The target is a bacterial flavodoxin.

Target sequence: MVTLSYKKLMEVLKMEKKILVSYFSCSGVTKNVGHRIASLIEGDEYEIKPKIPYTAADLNWMDKNSRSTIEMKDASSRPEIGDTCTNMDEYDVIFVGFPIWWYVAPTIINTFLESYDFSNKTIVPFCTSGGSGVGKTDSILHQSCNDLVNWKPCKLLKSNMSDQDILNWINSLNI

Starting binder sequence: MNESDYSNLTPEELKEFRDEFYDIFDRYDELVKTGGDKEEIEKLAKLLEFMRKVLSKYWIENP

Folding the sequences together gives this model.
């Protein structure tokens, strides 16, 4: 038997789905959830980092002139991402995590979705919120991709969910 | 007013609630800046705090 044994050759031919866990996070709440998911499923991580980081003033939703308020009032806004995931083509399943801002994802998520060709890939949105549901998030995110994407429903992940609760959700996705 | 009465705003109701919050905030700021009626300032401050608690559920606040 050669050193590339039958067993090793069969491992190369048995392709497992590659999973990326991507997320946008300002305070680290969504980042911590994304890290938990990646650890549980042994996925790679990619943090969606804005080119211009949000300051506390930018995140002050009580200020009608703050960056976040202006961006969220303009559904066409596309905040710039500071880097690129150059190996995106290798992934079959992409989790996309974000905080909920006024029933929807921050528009930087639309920037992310419009930056790659996700045709024939599975996208699994997940989010964190202050107490609201996910609203119109799915329909808005779907607009940023073509119709060849396999979407899973956005999952609201609450702070009291156990690792087992997260695993049960992921297993229910049949990915 | 009870915060639970506002826990399930529709997207349209939320937009209207936010717009009203900004109008009341502007009124409050104007009164404080100009030294207006202290009793009205205090009433607006209480109303703004109530509205802030309602609105915070629709935004994730990060410390």
């Amino acid at each position: 038997m050669v050193t590339l044994s039958y067993k090793k050759l069969m491992e190369v031919l048995k392709m497992e789905k590659k999973i990326l866990v991507s997320y946008f996070s300002c305070s680290g709440v969504t980042k911590n959830v994304g890290h938990r998911i990646a650890s549980l499923i042994e996925g790679d991580e990619y943090e969606i980092k804005p080119k211009i980081p949000y300051t506390a003033a930018d995140l002050n939703w009580m200020d009608k002139n703050s960056r976040s308020t202006i961006e969220m009032k303009d559904a066409s806004s596309r905040p710039e991402i500071g880097d690129t995931c150059t190996n995106m083509d290798e992934y079959d399943v992409i989790f996309v995590g974000f905080p909920i801002w006024w029933y929807v994802a921050p528009t930087i998520i639309n920037t992310f979705l419009e930056s790659y060709d996700f045709s024939n890939k599975t996208i699994v949105p997940f989010c964190t919120s202050g107490g609201s549901g996910v609203g119109k998030t799915d329909s808005i995110l779907h607009q940023s991709c073509n119709d060849l994407v396999n979407w899973k429903p956005c999952k609201l992940l609450k702070s009291n969910m156990s690792d087992q609760d997260i695993l049960n959700w992921i297993n229910s996705l049949n990915i | 007013m009870n915060e639970s009465d506002y826990s399930n705003l529709t997207p349209e109701e939320l937009k209207e609630f936010r717009d009203e919050f900004y109008d009341i905030f502007d009124r409050y700021d104007e009164l404080v800046k100009t030294g207006g009626d202290k009793e009205e300032i205090e009433k607006l401050a209480k109303l703004l705090e109530f509205m802030r608690k309602v609105l915070s559920k629709y935004w994730i606040e990060n410390p």

All structures here are models, and the effects on binding are estimated from them without experimental testing.

## Step 1: position 21

Changing the binder's F to A at position 21 is predicted to impair binding greatly. F21, in the first helix, packs against target W61 and M62, whereas alanine keeps no steady contact. Binder Y22 also loses its hydrogen bond to the W61 backbone, suggesting that the ring supports its neighbor. The starting design remains the running best.

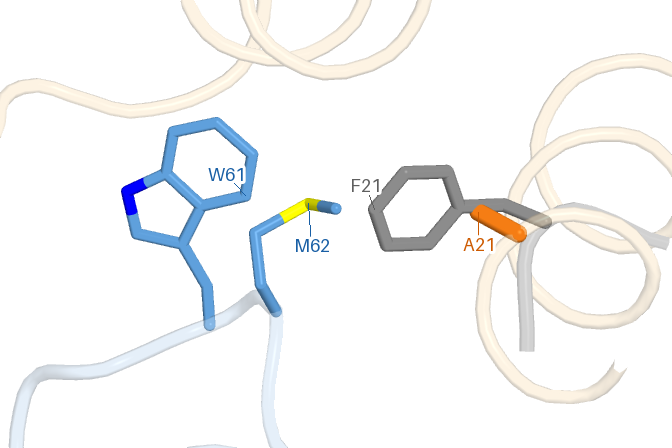
F to A at position 21 beside target W61 and M62, with the old side chain gray, the new one orange and target residues blue. In every panel, a dashed line is a polar contact in that particular model; the discussion ignores those that don't recur across predictions.

## Step 2: position 18

R to V at position 18 is expected to hurt badly and is dropped. R18 lies against target W102 from the first helix, while the valine variant cannot be placed reliably. A short, branched side chain probably fails to reach the indole ring.

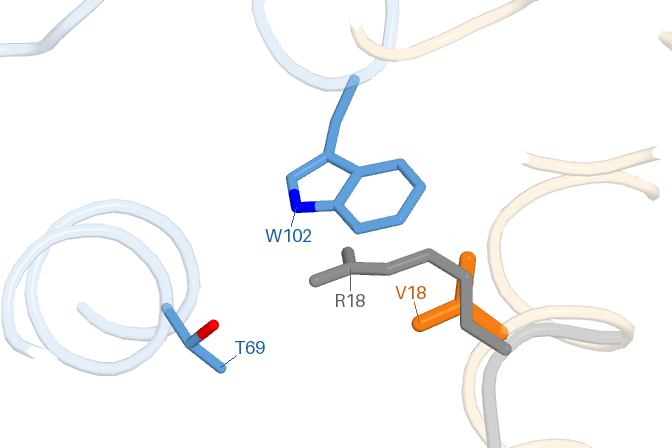
R to V at position 18, with target T69 and W102.

## Step 3: position 11

With P to A at position 11, predicted binding is essentially unchanged, and the running best keeps proline. P11, early in the first helix, packs against target Y103, which alanine only grazes. This contact appears to contribute little.

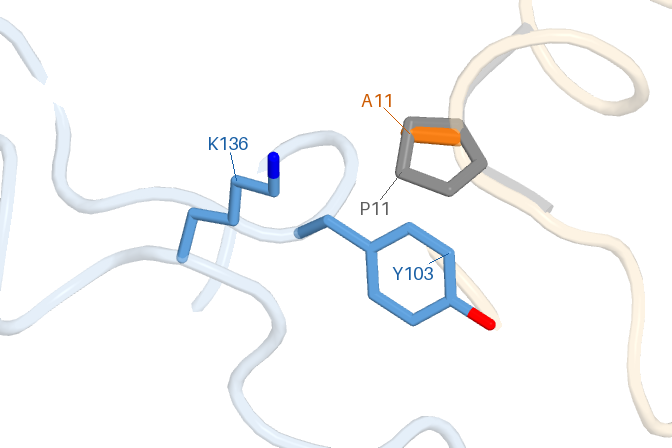
P to A at position 11, near target Y103 and K136.

## Step 4: position 58

The modelled interface deteriorates sharply with Y to L at position 58, which is discarded. Y58, in the second helix, forms a backbone-to-backbone hydrogen bond with target W102 and packs against W102, Y103 and S132. Leucine leaves the binding mode uncertain, perhaps because it lacks a broad, flat face for these aromatic neighbors.

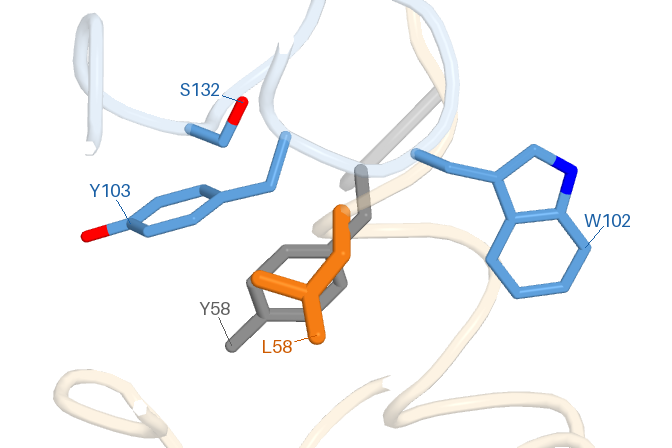
Y to L at position 58, among target W102, Y103 and S132.

## Step 5: position 57

K to Q at position 57 is predicted to impair binding, so lysine stays. The backbone of K57, in the second helix, hydrogen-bonds to the backbones of target G131 and S132. Glutamine merely brushes target G130. Since either residue could make backbone bonds, the side chain may act indirectly by positioning the main chain.

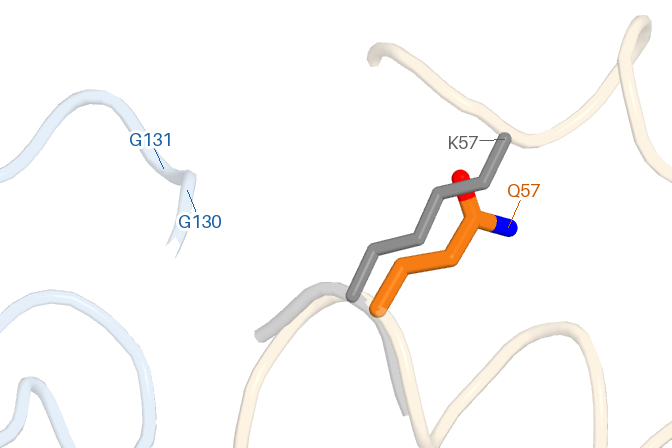
K to Q at position 57, beside target G130 and G131.

## Step 6: position 55

L to F at position 55 is expected to hurt substantially and is not kept. From the second helix, L55 packs against target W61 and W102. Phenylalanine yields no dependable model of the complex, possibly because its rigid ring crowds the tryptophans.

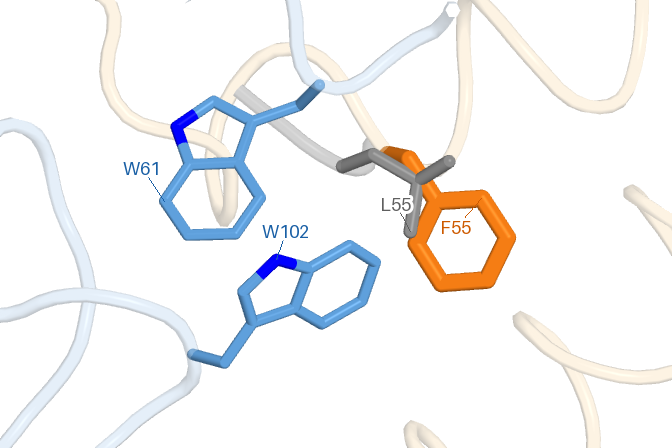
L to F at position 55, with target W61 and W102.

## Step 7: position 22

Replacing Y with N at position 22 causes a large predicted loss of binding, leaving the running best unchanged. Y22, in the first helix, hydrogen-bonds to the target W61 backbone and packs against M62, K64 and T69. The variant's placement is uncertain. Asparagine can form hydrogen bonds but probably lacks the reach and packing surface needed here.

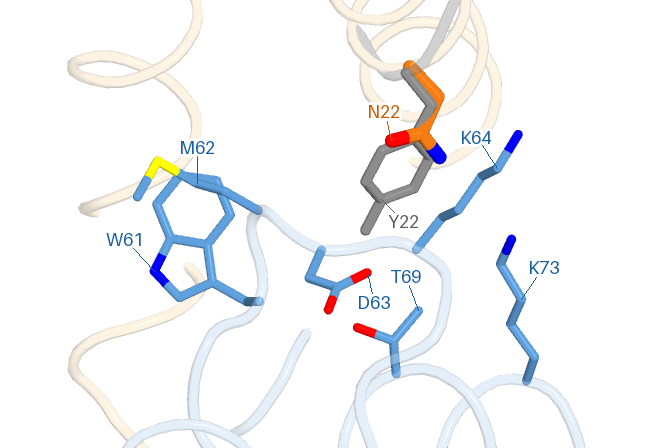
Y to N at position 22, overlaid on the earlier pose, with target W61, M62, D63, K64, T69 and K73.

## Step 8: position 9

L to Q at position 9 is predicted to impair binding severely and is set aside. L9, in the loop before the first helix, hydrogen-bonds through its backbone to target Y103. Glutamine gives no trustworthy pose. The hydrophobic side chain may hold this loop in shape, although the interface contacts cannot establish that.

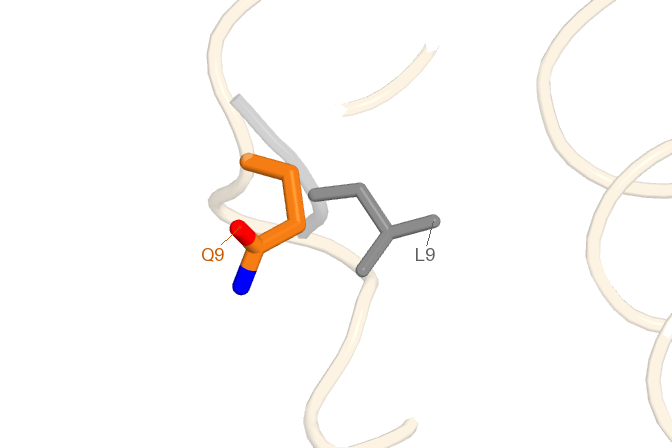
L to Q at position 9, with no target residue close enough to draw.

## Step 9: position 58

Y to F at position 58 leaves predicted binding about level and is not adopted. Phenylalanine preserves the backbone bond to target W102 and the packing against W102, Y103 and S132, while binder E61 gains a hydrogen bond to the target C26 backbone. Together with the leucine result, this suggests that the ring matters and the hydroxyl is dispensable.

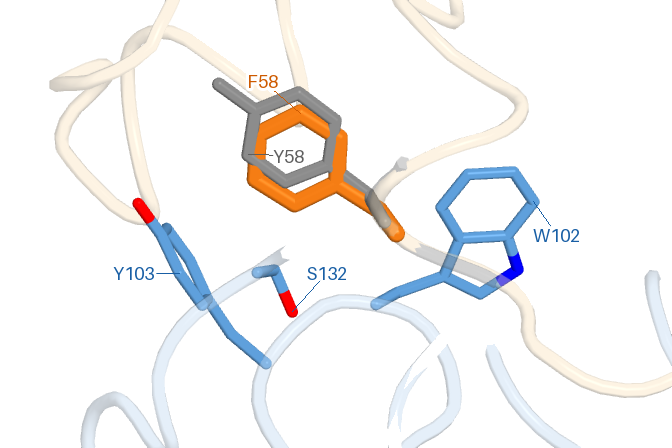
Y to F at position 58, among target W102, Y103 and S132.

## Step 10: position 9

With L to E at position 9, the modelled interface deteriorates greatly, and leucine is retained. The backbone bond to target Y103 gives way to a glancing contact, and binder L14 also loses its packing there. New contacts from binder P11 to target K136 and binder R18 to target K73 do not compensate. A charged side chain may unsettle the loop.

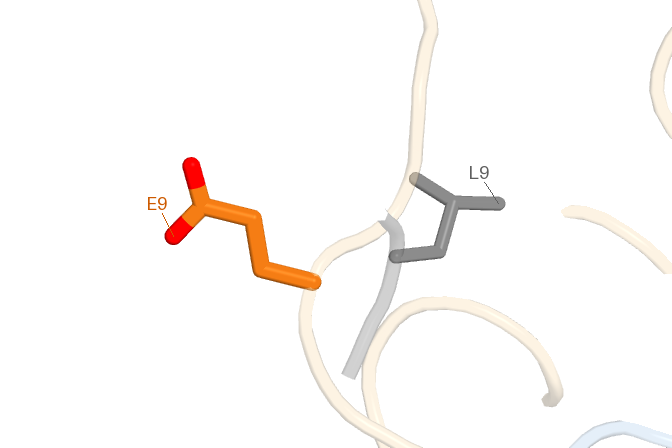
L to E at position 9, with the old binder overlaid on the new pose and no target residue close enough to draw.

## Step 11: position 18

R to Y at position 18 is expected to hurt considerably, so the running best stands. Arginine's packing against target W102 is replaced by an uncertain arrangement. Size alone seems insufficient, and arginine's flexibility or positive charge may matter.

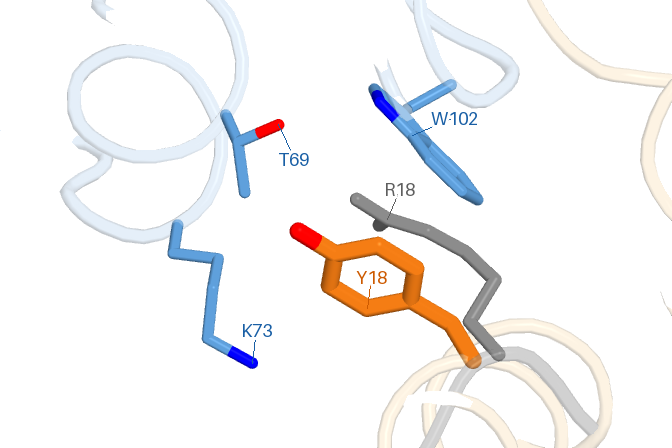
R to Y at position 18, with target T69, K73 and W102.

## Step 12: position 18

Predicted binding falls steeply with R to E at position 18, which is also discarded. No convincing pose remains to preserve the contact with target W102. All three replacements remove a long, positively charged side chain, consistent with a favorable interaction between arginine and the electron-rich indole.

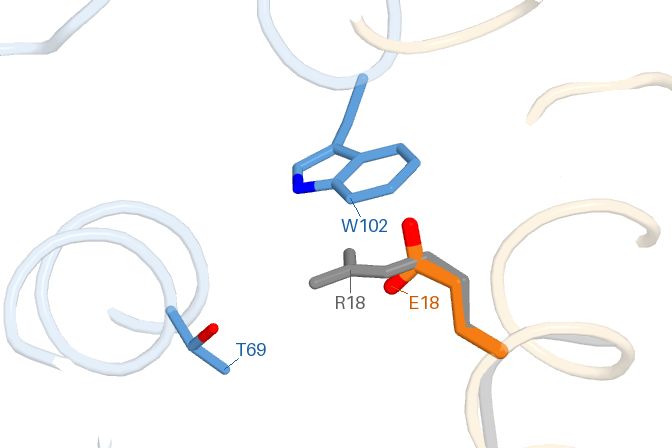
R to E at position 18, overlaid on the earlier pose, with target T69 and W102.

## Step 13: position 9

L to R at position 9 is predicted to impair binding heavily and is not carried forward. The complex is too uncertain to tell whether the backbone bond to target Y103 survives. Both charge signs fare poorly, pointing to the loss of leucine itself.

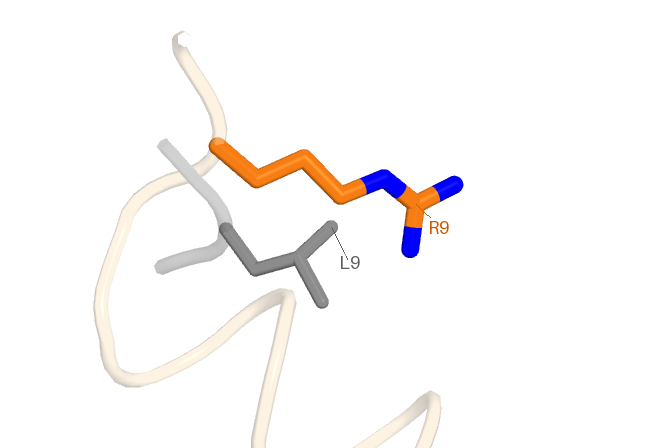
L to R at position 9, with no target residue near enough to show.

## Step 14: position 14

The modelled interface deteriorates markedly with L to P at position 14, and the mutation is dropped. L14 packs against target W102 and Y103, while proline keeps only Y103. Binder R18 and Y22 gain contacts with target K73, but binder L9 loses its bond to Y103. Proline lacks a backbone NH and probably distorts the first helix.

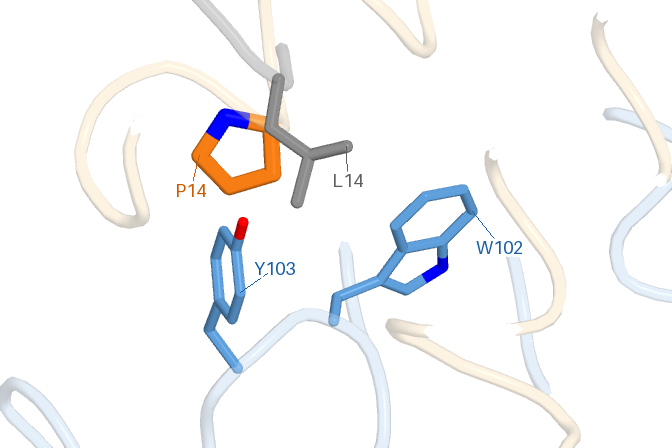
L to P at position 14, beside target W102 and Y103.

## Step 15: position 58

Y to H at position 58 is expected to hurt greatly, so tyrosine stays. Its contacts with target W102, Y103 and S132 give way to an unresolved binding mode. Histidine is aromatic but smaller and more polar, suggesting that this site needs the hydrophobic six-membered ring shared by tyrosine and phenylalanine.

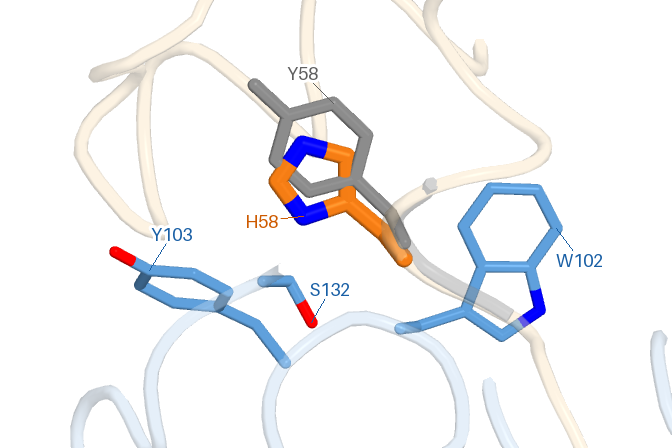
Y to H at position 58, among target W102, Y103 and S132.

## Step 16: position 9

Changing L to K at position 9 is predicted to impair binding sharply, and the starting design remains the running best. The variant has no reliable placement in which to assess the bond to target Y103. Four polar or charged replacements now support a structural role for leucine's hydrophobic side chain.

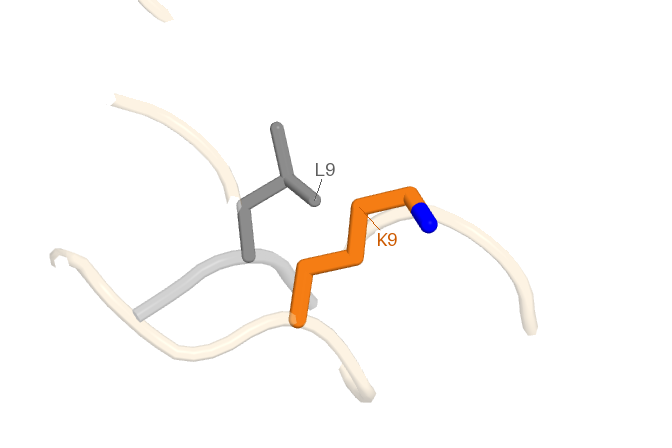
L to K at position 9, with no target residue within drawing range.

## Step 17: position 62

N to Y at position 62 is predicted to improve binding, and this variant becomes the running best. In the binder's C-terminal loop, N62 only skims target S27, whereas tyrosine packs against V29 and S159.

The loop's other contacts also shift. Binder I60 trades packing against target P99, T128 and S129 for a backbone-to-backbone bond with G130. Binder E61 gains packing against target V29 and a hydrogen bond to T30. The benefit may come from the larger ring, the rearrangement or both.

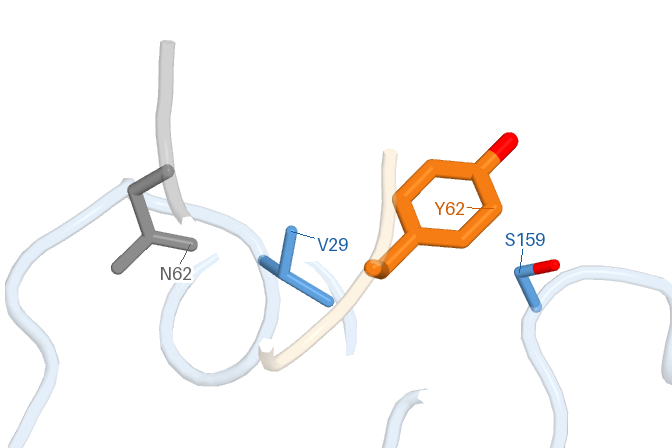
N to Y at position 62, with target V29 and S159 and the old binder overlaid on the new pose.

## Step 18: position 60

The modelled interface improves with I to G at position 60, giving a new running best that also carries Y62. This loop residue's backbone hydrogen bond moves from target G130 to the I100 backbone. Binder E61 gains a hydrogen bond to target S25 while losing one to S27, binder K57 bonds with the target G131 backbone, and binder P11 packs against target K136.

Packing is lost between binder Y22 and target T69, and between binder W59 and target L59. Glycine's small size and flexibility plausibly let the main chain settle against the target's loops.

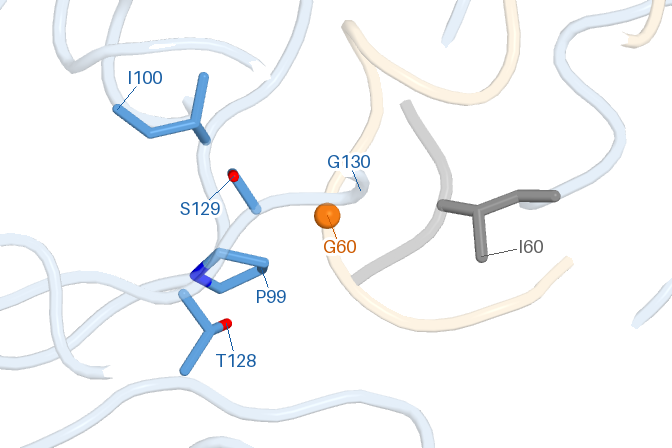
I to G at position 60, with target P99, I100, T128, S129 and G130.

## Step 19: position 55

L to Y at position 55 is expected to hurt severely relative to the running best and is not kept. Leucine packs against target W61 and W102, but the tyrosine variant cannot be positioned with confidence. As with phenylalanine, an aromatic ring seems too bulky here.

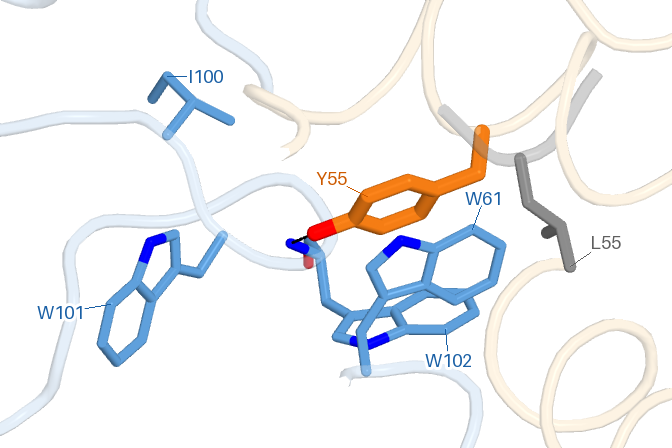
L to Y at position 55, with target W61, I100, W101 and W102.

## The resulting design

The best design overall combines N to Y at position 62 with I to G at position 60. It is predicted to bind far better than the start, with a confidently modelled interface.

Final sequence: MNESDYSNLTPEELKEFRDEFYDIFDRYDELVKTGGDKEEIEKLAKLLEFMRKVLSKYWGEYP

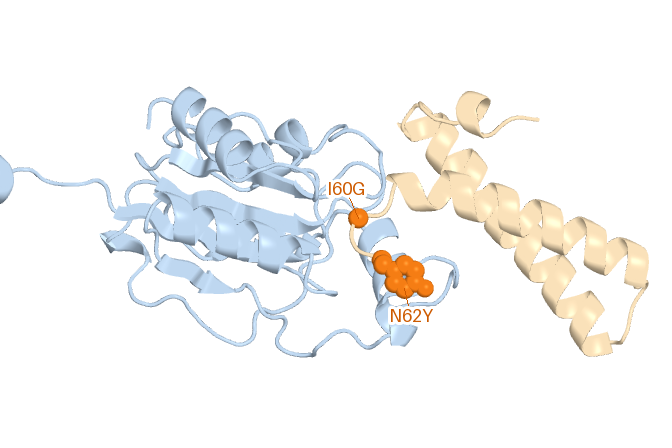
The final complex, with the target pale blue, the binder pale orange and side chains that differ from the start as orange spheres.

## What the target favors

The predictions favor close packing around target W61, M62, W102 and Y103. On the binder, this calls for leucine at 14 and 55, arginine at 18, phenylalanine at 21, tyrosine at 22, and tyrosine or phenylalanine at 58. Leucine at 9 and lysine at 57 appear to support backbone hydrogen bonds, while position 11 tolerates alanine. Binder W59 and R52 add packing and binder D26 forms a salt bridge with target K64, though none is varied.

In the C-terminal loop, the models favor glycine at 60, tested only alongside tyrosine at 62. Binder E61 then hydrogen-bonds to target S25 and T30 and to the backbones of C26, S27, V29 and T30. Y62 has no steady target contact in the final model, so its benefit may be indirect.

The predictions argue against polar or charged residues at binder position 9, proline at 14, valine, tyrosine or glutamate at 18, aromatic rings at 55, glutamine at 57, and giving up the six-membered rings at 21, 22 and 58.